# Fitting a nanobody to a fibronectin type-III domain

The surface this nanobody covers is a patch of beta strands and adjoining loops, where aromatic rings lie among small polar side chains. It belongs to a fibronectin type-III domain-containing protein from Xiphophorus maculatus.

Target sequence: GVKQVVTNLSVFNVTTSSLFVYWTKPKGNSSFYRVHWKGGRINDQINVSETSLTISNLTAGEQYTITVSAVAADKLTEGKSETVVIYTSK

Starting nanobody: QVQLQESGGGLVQPGGSLRLSCAASGSSIEDHVAGWYRQAPGKQREPVAISVTEDVLRYAEPVKGRFTISRDNAQNKVYLQMNSLKPEDTAVYYCWLESKETGEESWGQGTQVTVSS

Backbone model:
């Protein structure tokens, strides 16, 4: 089957403790997106229906790896993830 | 189908300013998320700024405080005011729109910005 891959994964408005992540939905039907972020001792995940998320409560001056994947309409099929790496401000 | 044409690029000295314009045709920009991305030689395209709505503006960290995105719905144009330009801002700048209803993307052909002494 066709793999659903989000595109244009981008990070904006980085602060000492937060950032805004935006992506473009893939072609095909998606039920929701899984957003995962990992940096320092933080390793968290959330499911969202929109194509953006403000991630808060981050550690300042820390590197975060942020991963987004689309979950298909059957809610079981997860597309290939896209990843971006960013530092929060000091 | 939305078509985008950028203008306003050029050669400028460090510390200078440029204003990029993007003219859209085929649909109203009001129905879109609008933005600017850039690509330097040998690098991947990276975000610069987006306007999710007229009031929700987001900026990439390297340009925060120096660049301002704006819209003119009456003229169907998107702008990027670039101040305090640095050599690392040298890139091709692309206008981008995404339909709020369908998610369909449109990209311009790009305008070159070169910051050099």

Residues are numbered sequentially along each chain, not by an antibody scheme. All structures and binding outcomes here are computer predictions, not measurements.

At the start, the binder's CDR2 loop meets target Phe12, Asn13, Phe20 and Tyr22, while CDR3 covers target Tyr22 and Thr24. The framework reaches target Asn8, Ser10, Phe12 and Val14.

## 1. Glu98 to Val

Q: What happens when binder Glu98, in CDR3, becomes Val?

A: Computed binding goes down. Glu98 hydrogen-bonds to target Tyr22 and Thr24, which a valine side chain cannot do. Losing those bonds may be why this mutant cannot be placed reliably on the target. The starting design remains the running best.

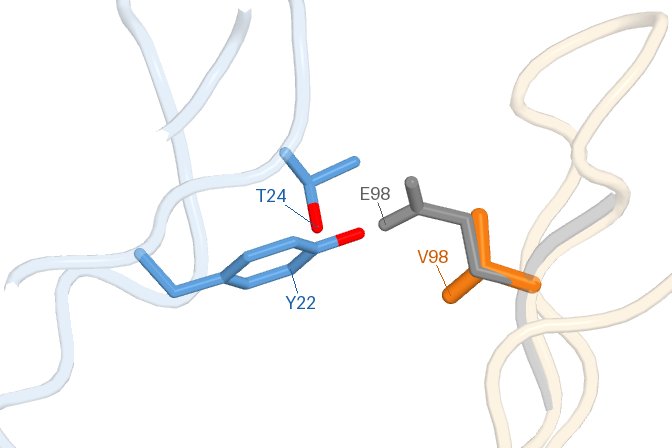
Glu98 to Val, overlaid on the earlier pose, with the old side chain gray, the new one orange, and target Tyr22 and Thr24 blue. The close-ups each come from a single predicted structure, whose polar contacts are dashed; only those that persist from model to model count as bonds in the text.

## 2. Ile50 to Val, Tyr59 to Pro, Gly103 to Ser

Q: How do two CDR2 substitutions fare alongside Gly103 to Ser in CDR3?

A: The predicted effect is negative, and the set is dropped. Binder Ile50 rests against target Phe12 and Tyr22, Tyr59 bonds through its backbone to target Asn13, and Gly103 grazes target Thr24 and Lys25. Valine is shorter than isoleucine and proline lacks a backbone NH, so either could hurt, but the mutant's placement is uncertain and no substitution can be singled out.

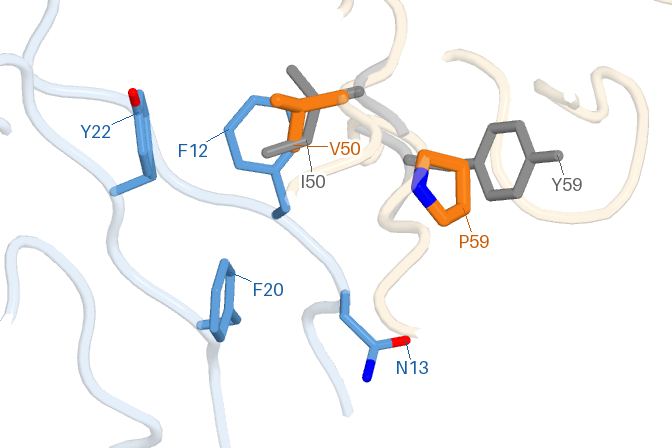
Ile50 to Val and Tyr59 to Pro, with target Phe12, Asn13, Phe20 and Tyr22.

## 3. Lys100 to Glu

Q: What does reversing this CDR3 charge do?

A: It is predicted to diminish binding and is set aside. Binder Lys100 has no stable contact with the target, and the mutant has no dependable pose, so contacts do not explain the result.

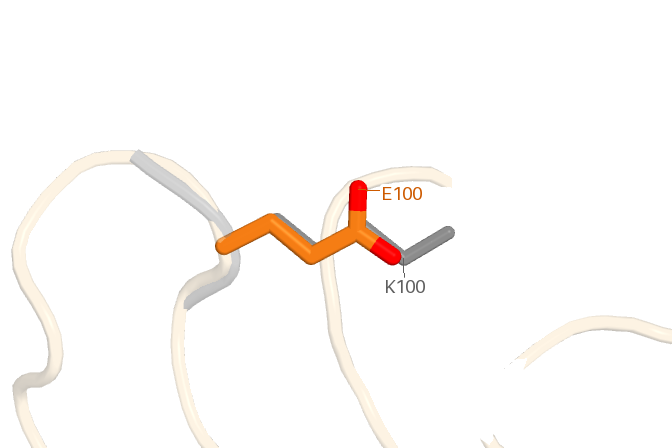
Lys100 to Glu, overlaid on the earlier pose.

## 4. Arg58 to Tyr

Q: How does an aromatic ring suit binder position 58, in CDR2?

A: Computed binding falls, so Arg58 stays. The arginine lies along target Phe12, Asn13 and Phe20. A rigid ring may follow that surface less well than a long, flexible chain, though the mutant's structure is too uncertain to tell.

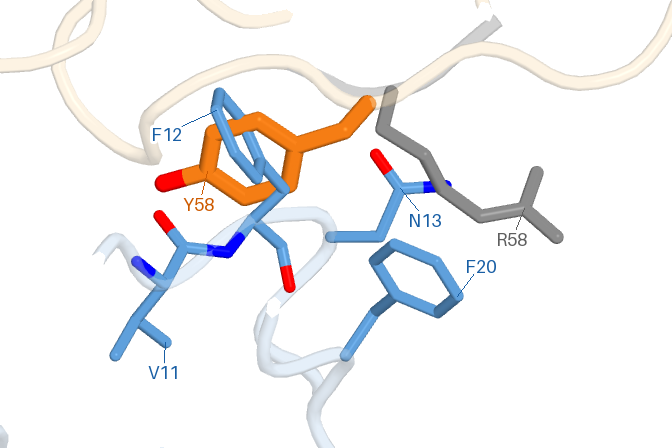
Arg58 to Tyr on the earlier pose, with target Phe12, Asn13 and Phe20.

## 5. Tyr59 to Gln

Q: What if the neighboring CDR2 tyrosine becomes glutamine?

A: Predicted binding is about the same, and the running best stands. Gln59 keeps the backbone hydrogen bonds to target Asn13, suggesting that they do not require the ring. Elsewhere, binder Tyr37 loses its hydrogen bond to target Ser10.

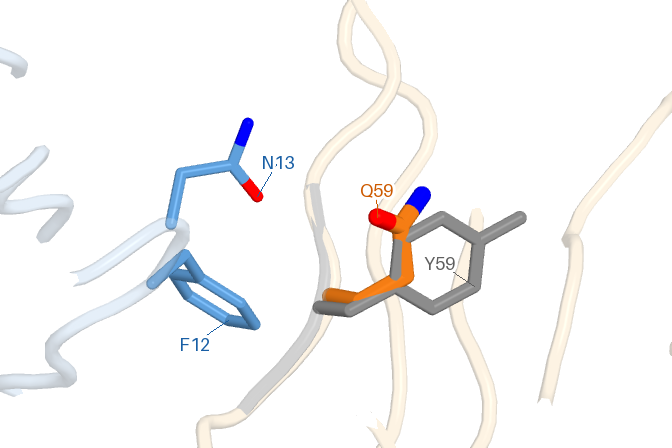
Tyr59 to Gln, with target Phe12 and Asn13.

## 6. Val33 to Ile, Glu98 to Gln, Glu104 to Lys

Q: What comes of enlarging a CDR1 residue while replacing two CDR3 acids?

A: The combination is predicted to diminish binding, and none of it is kept. Binder Val33 only brushes target Tyr22, Glu98 bonds to target Tyr22 and Thr24, and Glu104 has no lasting contact. With no trustworthy pose for the mutant, crowding, altered hydrogen bonding and the shift in charge all remain possible causes.

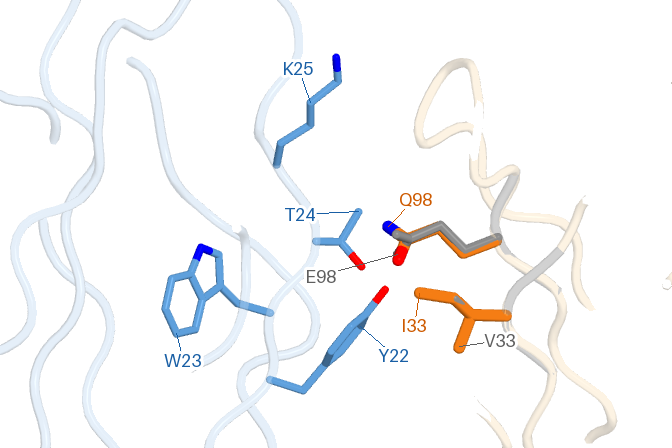
Glu98 to Gln and Val33 to Ile on the earlier pose, with target Tyr22 and Thr24.

## 7. Leu57 to Ile, Arg58 to Lys, Glu98 to Leu

Q: How do two conservative CDR2 substitutions combine with a leucine in CDR3?

A: Computed binding goes down, and the mutant is discarded. Binder Leu57 only skims target Asn13, whereas Arg58 and Glu98 are well engaged. Lysine lacks arginine's flat guanidinium group, which suits aromatic neighbors, and leucine cannot make glutamate's hydrogen bonds. Either might matter, but the new contacts cannot be determined.

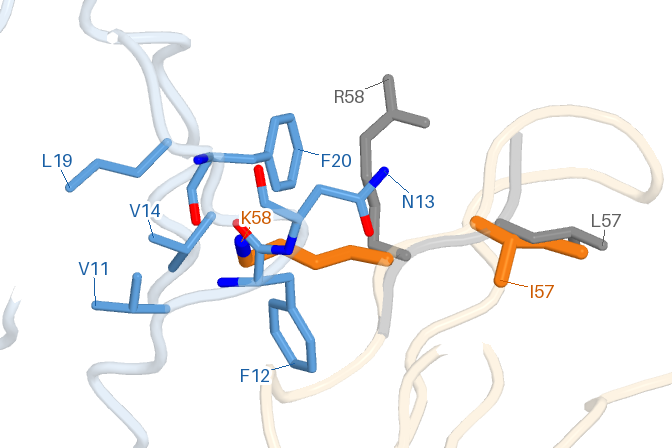
Arg58 to Lys and Leu57 to Ile on the earlier pose, with target Phe12, Asn13 and Phe20.

## 8. Tyr59 to Arg

Q: What does a positive charge do at this CDR2 position?

A: Its predicted effect is negative, so Tyr59 stays. The mutant does not settle into a clear pose. Since glutamine preserves the backbone bonds to target Asn13, arginine's charge or length is a likelier cause than the missing ring.

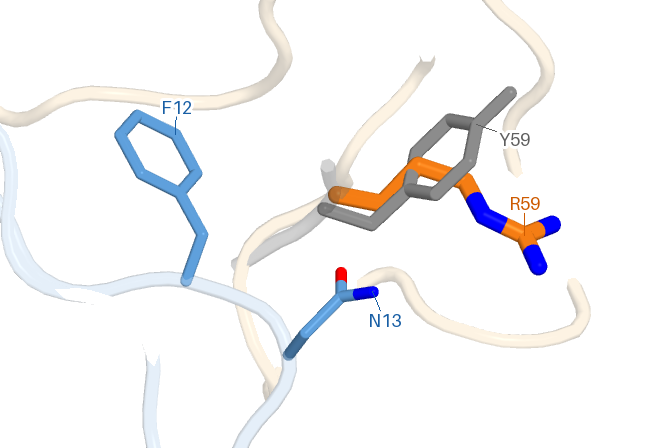
Tyr59 to Arg on the earlier pose, with target Phe12 and Asn13.

## 9. His32 to Tyr, Val56 to Lys, Lys100 to Glu

Q: What happens with one substitution in each CDR?

A: Computed binding goes up, and all three enter the running best. Binder Lys56 leans on target Phe20, where Val56 had no regular contact, and binder Val52 now meets that ring too. Positions 32 and 100 make no steady contact before or after.

Covering Phe20 with hydrocarbon, which lysine's long stem can supply, is a plausible reason, though no substitution can take sole credit. Lys100 to Glu is unfavorable alone in mutant 3, so its effect is either outweighed or altered here.

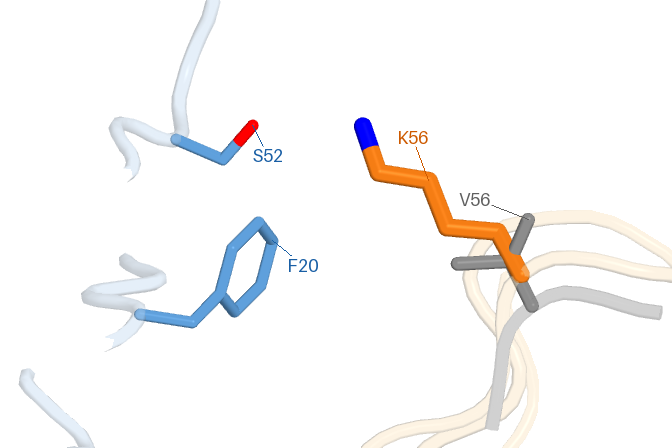
Val56 to Lys, with target Phe20 and Ser52.

## 10. Glu101 to Thr

Q: How does the new running best respond to a small, neutral residue here in CDR3?

A: Predicted binding hardly moves, and Glu101 is retained. Its backbone hydrogen bond with target Lys25 gives way to a glancing contact from threonine, which suggests that the bond contributes little.

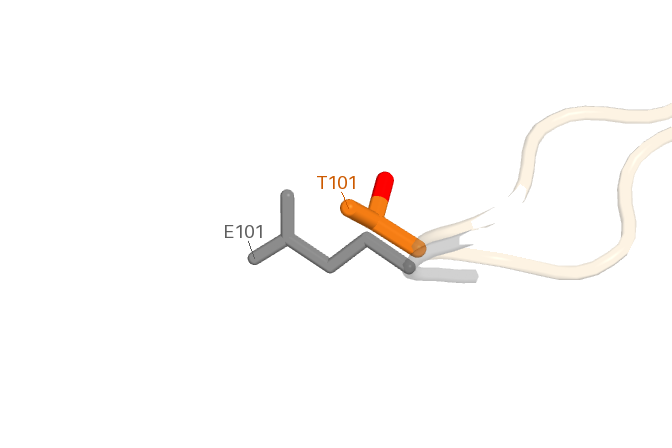
Glu101 to Thr in close-up.

## 11. Trp96 to Tyr

Q: What follows from exchanging one CDR3 aromatic for another?

A: The exchange is predicted to diminish binding, so Trp96 stays. Tryptophan presses against target Tyr22. Binder Tyr96 instead touches target Asn8 and hydrogen-bonds to it and Thr24, while binder Tyr37 gains packing against target Ser10. The added hydrogen bonds apparently do not repay the lost aromatic contact.

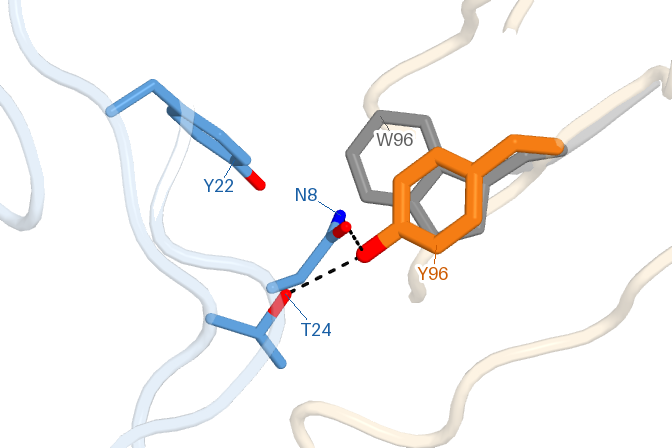
Trp96 to Tyr, with target Asn8, Tyr22 and Thr24.

## 12. Glu101 to Asp

Q: What if this CDR3 acid is shortened by one carbon?

A: The predicted effect is roughly neutral, leaving the running best as it is. Aspartate keeps both the charge and the backbone hydrogen bond with target Lys25. Together with mutant 10, this points to a tolerant position.

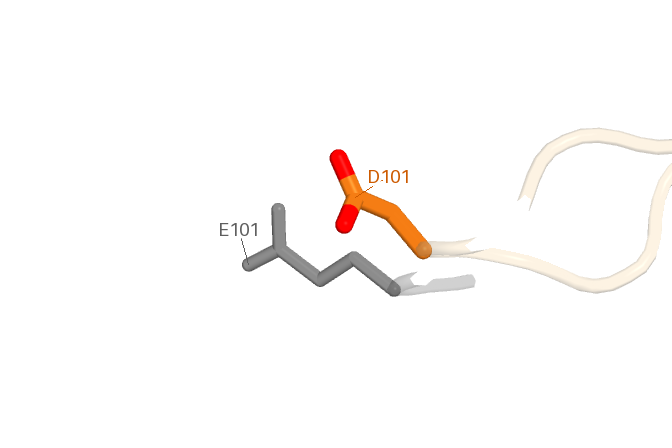
Glu101 to Asp in close-up.

## 13. Val52 to Ile

Q: What does one more carbon do at binder position 52, in CDR2?

A: It is predicted to boost binding, and Ile52 is carried forward. Like valine, isoleucine sits against target Phe20, although binder Lys56 now loses its contact with that ring. The larger hydrophobic side chain probably covers the aromatic surface more fully.

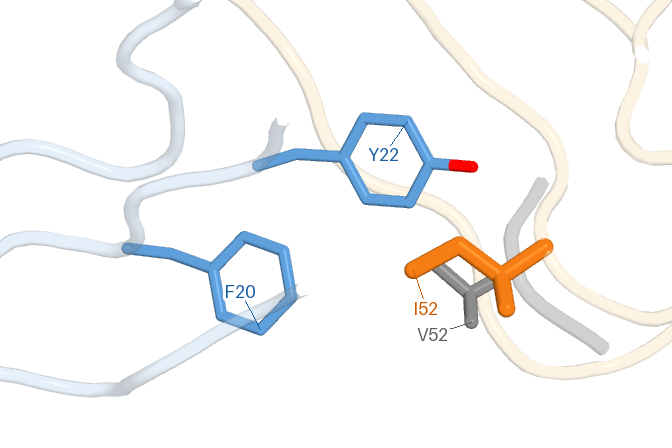
Val52 to Ile, with target Phe20 and Tyr22.

## 14. Ser28 to Asp

Q: How does an added negative charge in CDR1 fare?

A: Computed binding stays about level, and the substitution is not adopted. Neither serine nor aspartate makes a persistent contact with the target.

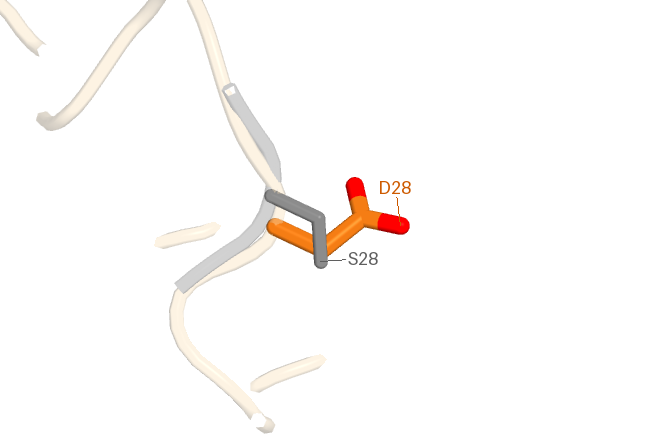
Ser28 to Asp in close-up.

## 15. Glu98 to Val

Q: What does this CDR3 substitution do in the current running best?

A: The predicted effect is positive, and Val98 is kept. Valine gives up the hydrogen bonds to target Tyr22 and Thr24 and the packing against Tyr22, but still nestles against Thr24. Binder Glu100 now bonds to Tyr22, and binder Glu105 trades its bond to target Thr7 for one to Thr24.

Mutant 1 has the same substitution and the opposite outcome, but carries Lys100. Having Glu100 to take over the Tyr22 bond may explain the reversal, though the two backgrounds differ elsewhere too.

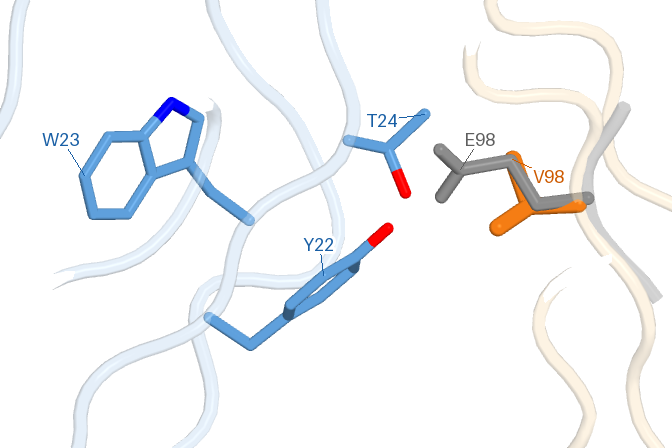
Glu98 to Val, with target Tyr22, Trp23 and Thr24.

## 16. Val33 to Phe

Q: How does a phenyl ring suit binder position 33, in CDR1?

A: Computed binding goes down sharply, so Val33 stays. In the running best, valine fits against target Tyr22. Phenylalanine may be too bulky for that space, although the mutant yields no reliable pose to confirm it.

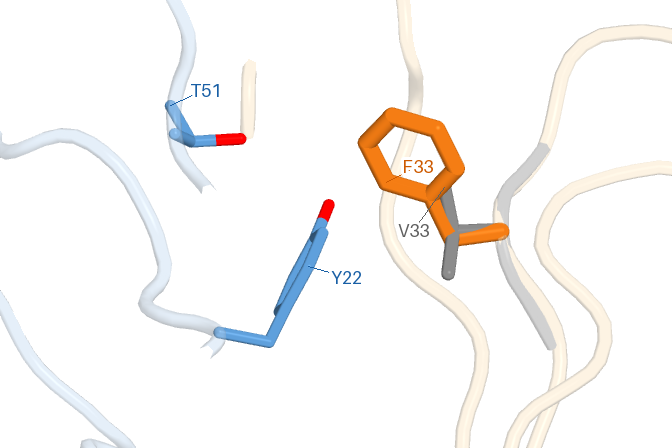
Val33 to Phe on the earlier pose, with target Tyr22 and Thr51.

## The overall best and what the target favors

The best design is mutant 15: QVQLQESGGGLVQPGGSLRLSCAASGSSIEDYVAGWYRQAPGKQREPVAISITEDKLRYAEPVKGRFTISRDNAQNKVYLQMNSLKPEDTAVYYCWLVSEETGEESWGQGTQVTVSS

It carries His32 to Tyr, Val52 to Ile, Val56 to Lys, Glu98 to Val and Lys100 to Glu. Its predicted binding is far better than that of the start, and its interface is modelled with moderate confidence.

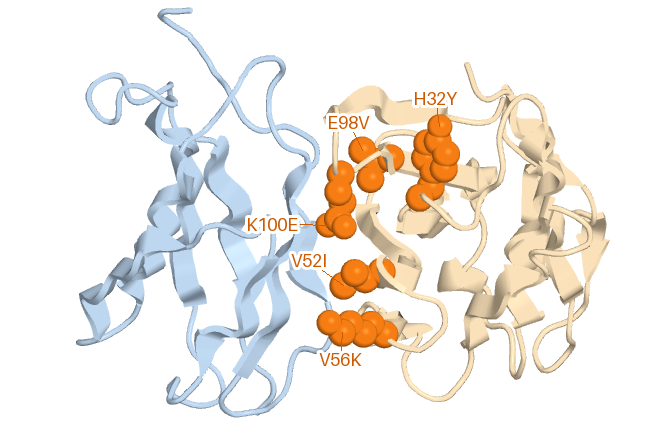
The final complex, with the target pale blue, the binder pale orange and side chains that differ from the start as orange spheres.

The predictions favor hydrophobic cover for target Phe12, Phe20 and Tyr22. The binder supplies it with aliphatic Val33, Ile50 and Ile52, the large ring of Trp96 and the long side chain of Arg58. Framework Tyr37, Pro47 and Trp107 extend the interface over target Asn8, Ser10 and Phe12, though no mutant tests them.

Around that core, the predictions favor polar partners: the binder's backbone at 59 for target Asn13, Glu100 for target Tyr22 and Thr51, and Glu105 for target Thr24. Valine at binder position 98 is favored only in the later background, which includes Glu100. Binder positions 28 and 101 tolerate the substitutions tried.

The binder substitutions to avoid, by these predictions, are Phe at 33 above all, then Tyr at 58 or 96 and Arg at 59. Pro at 59 is also suspect, but appears only in combination.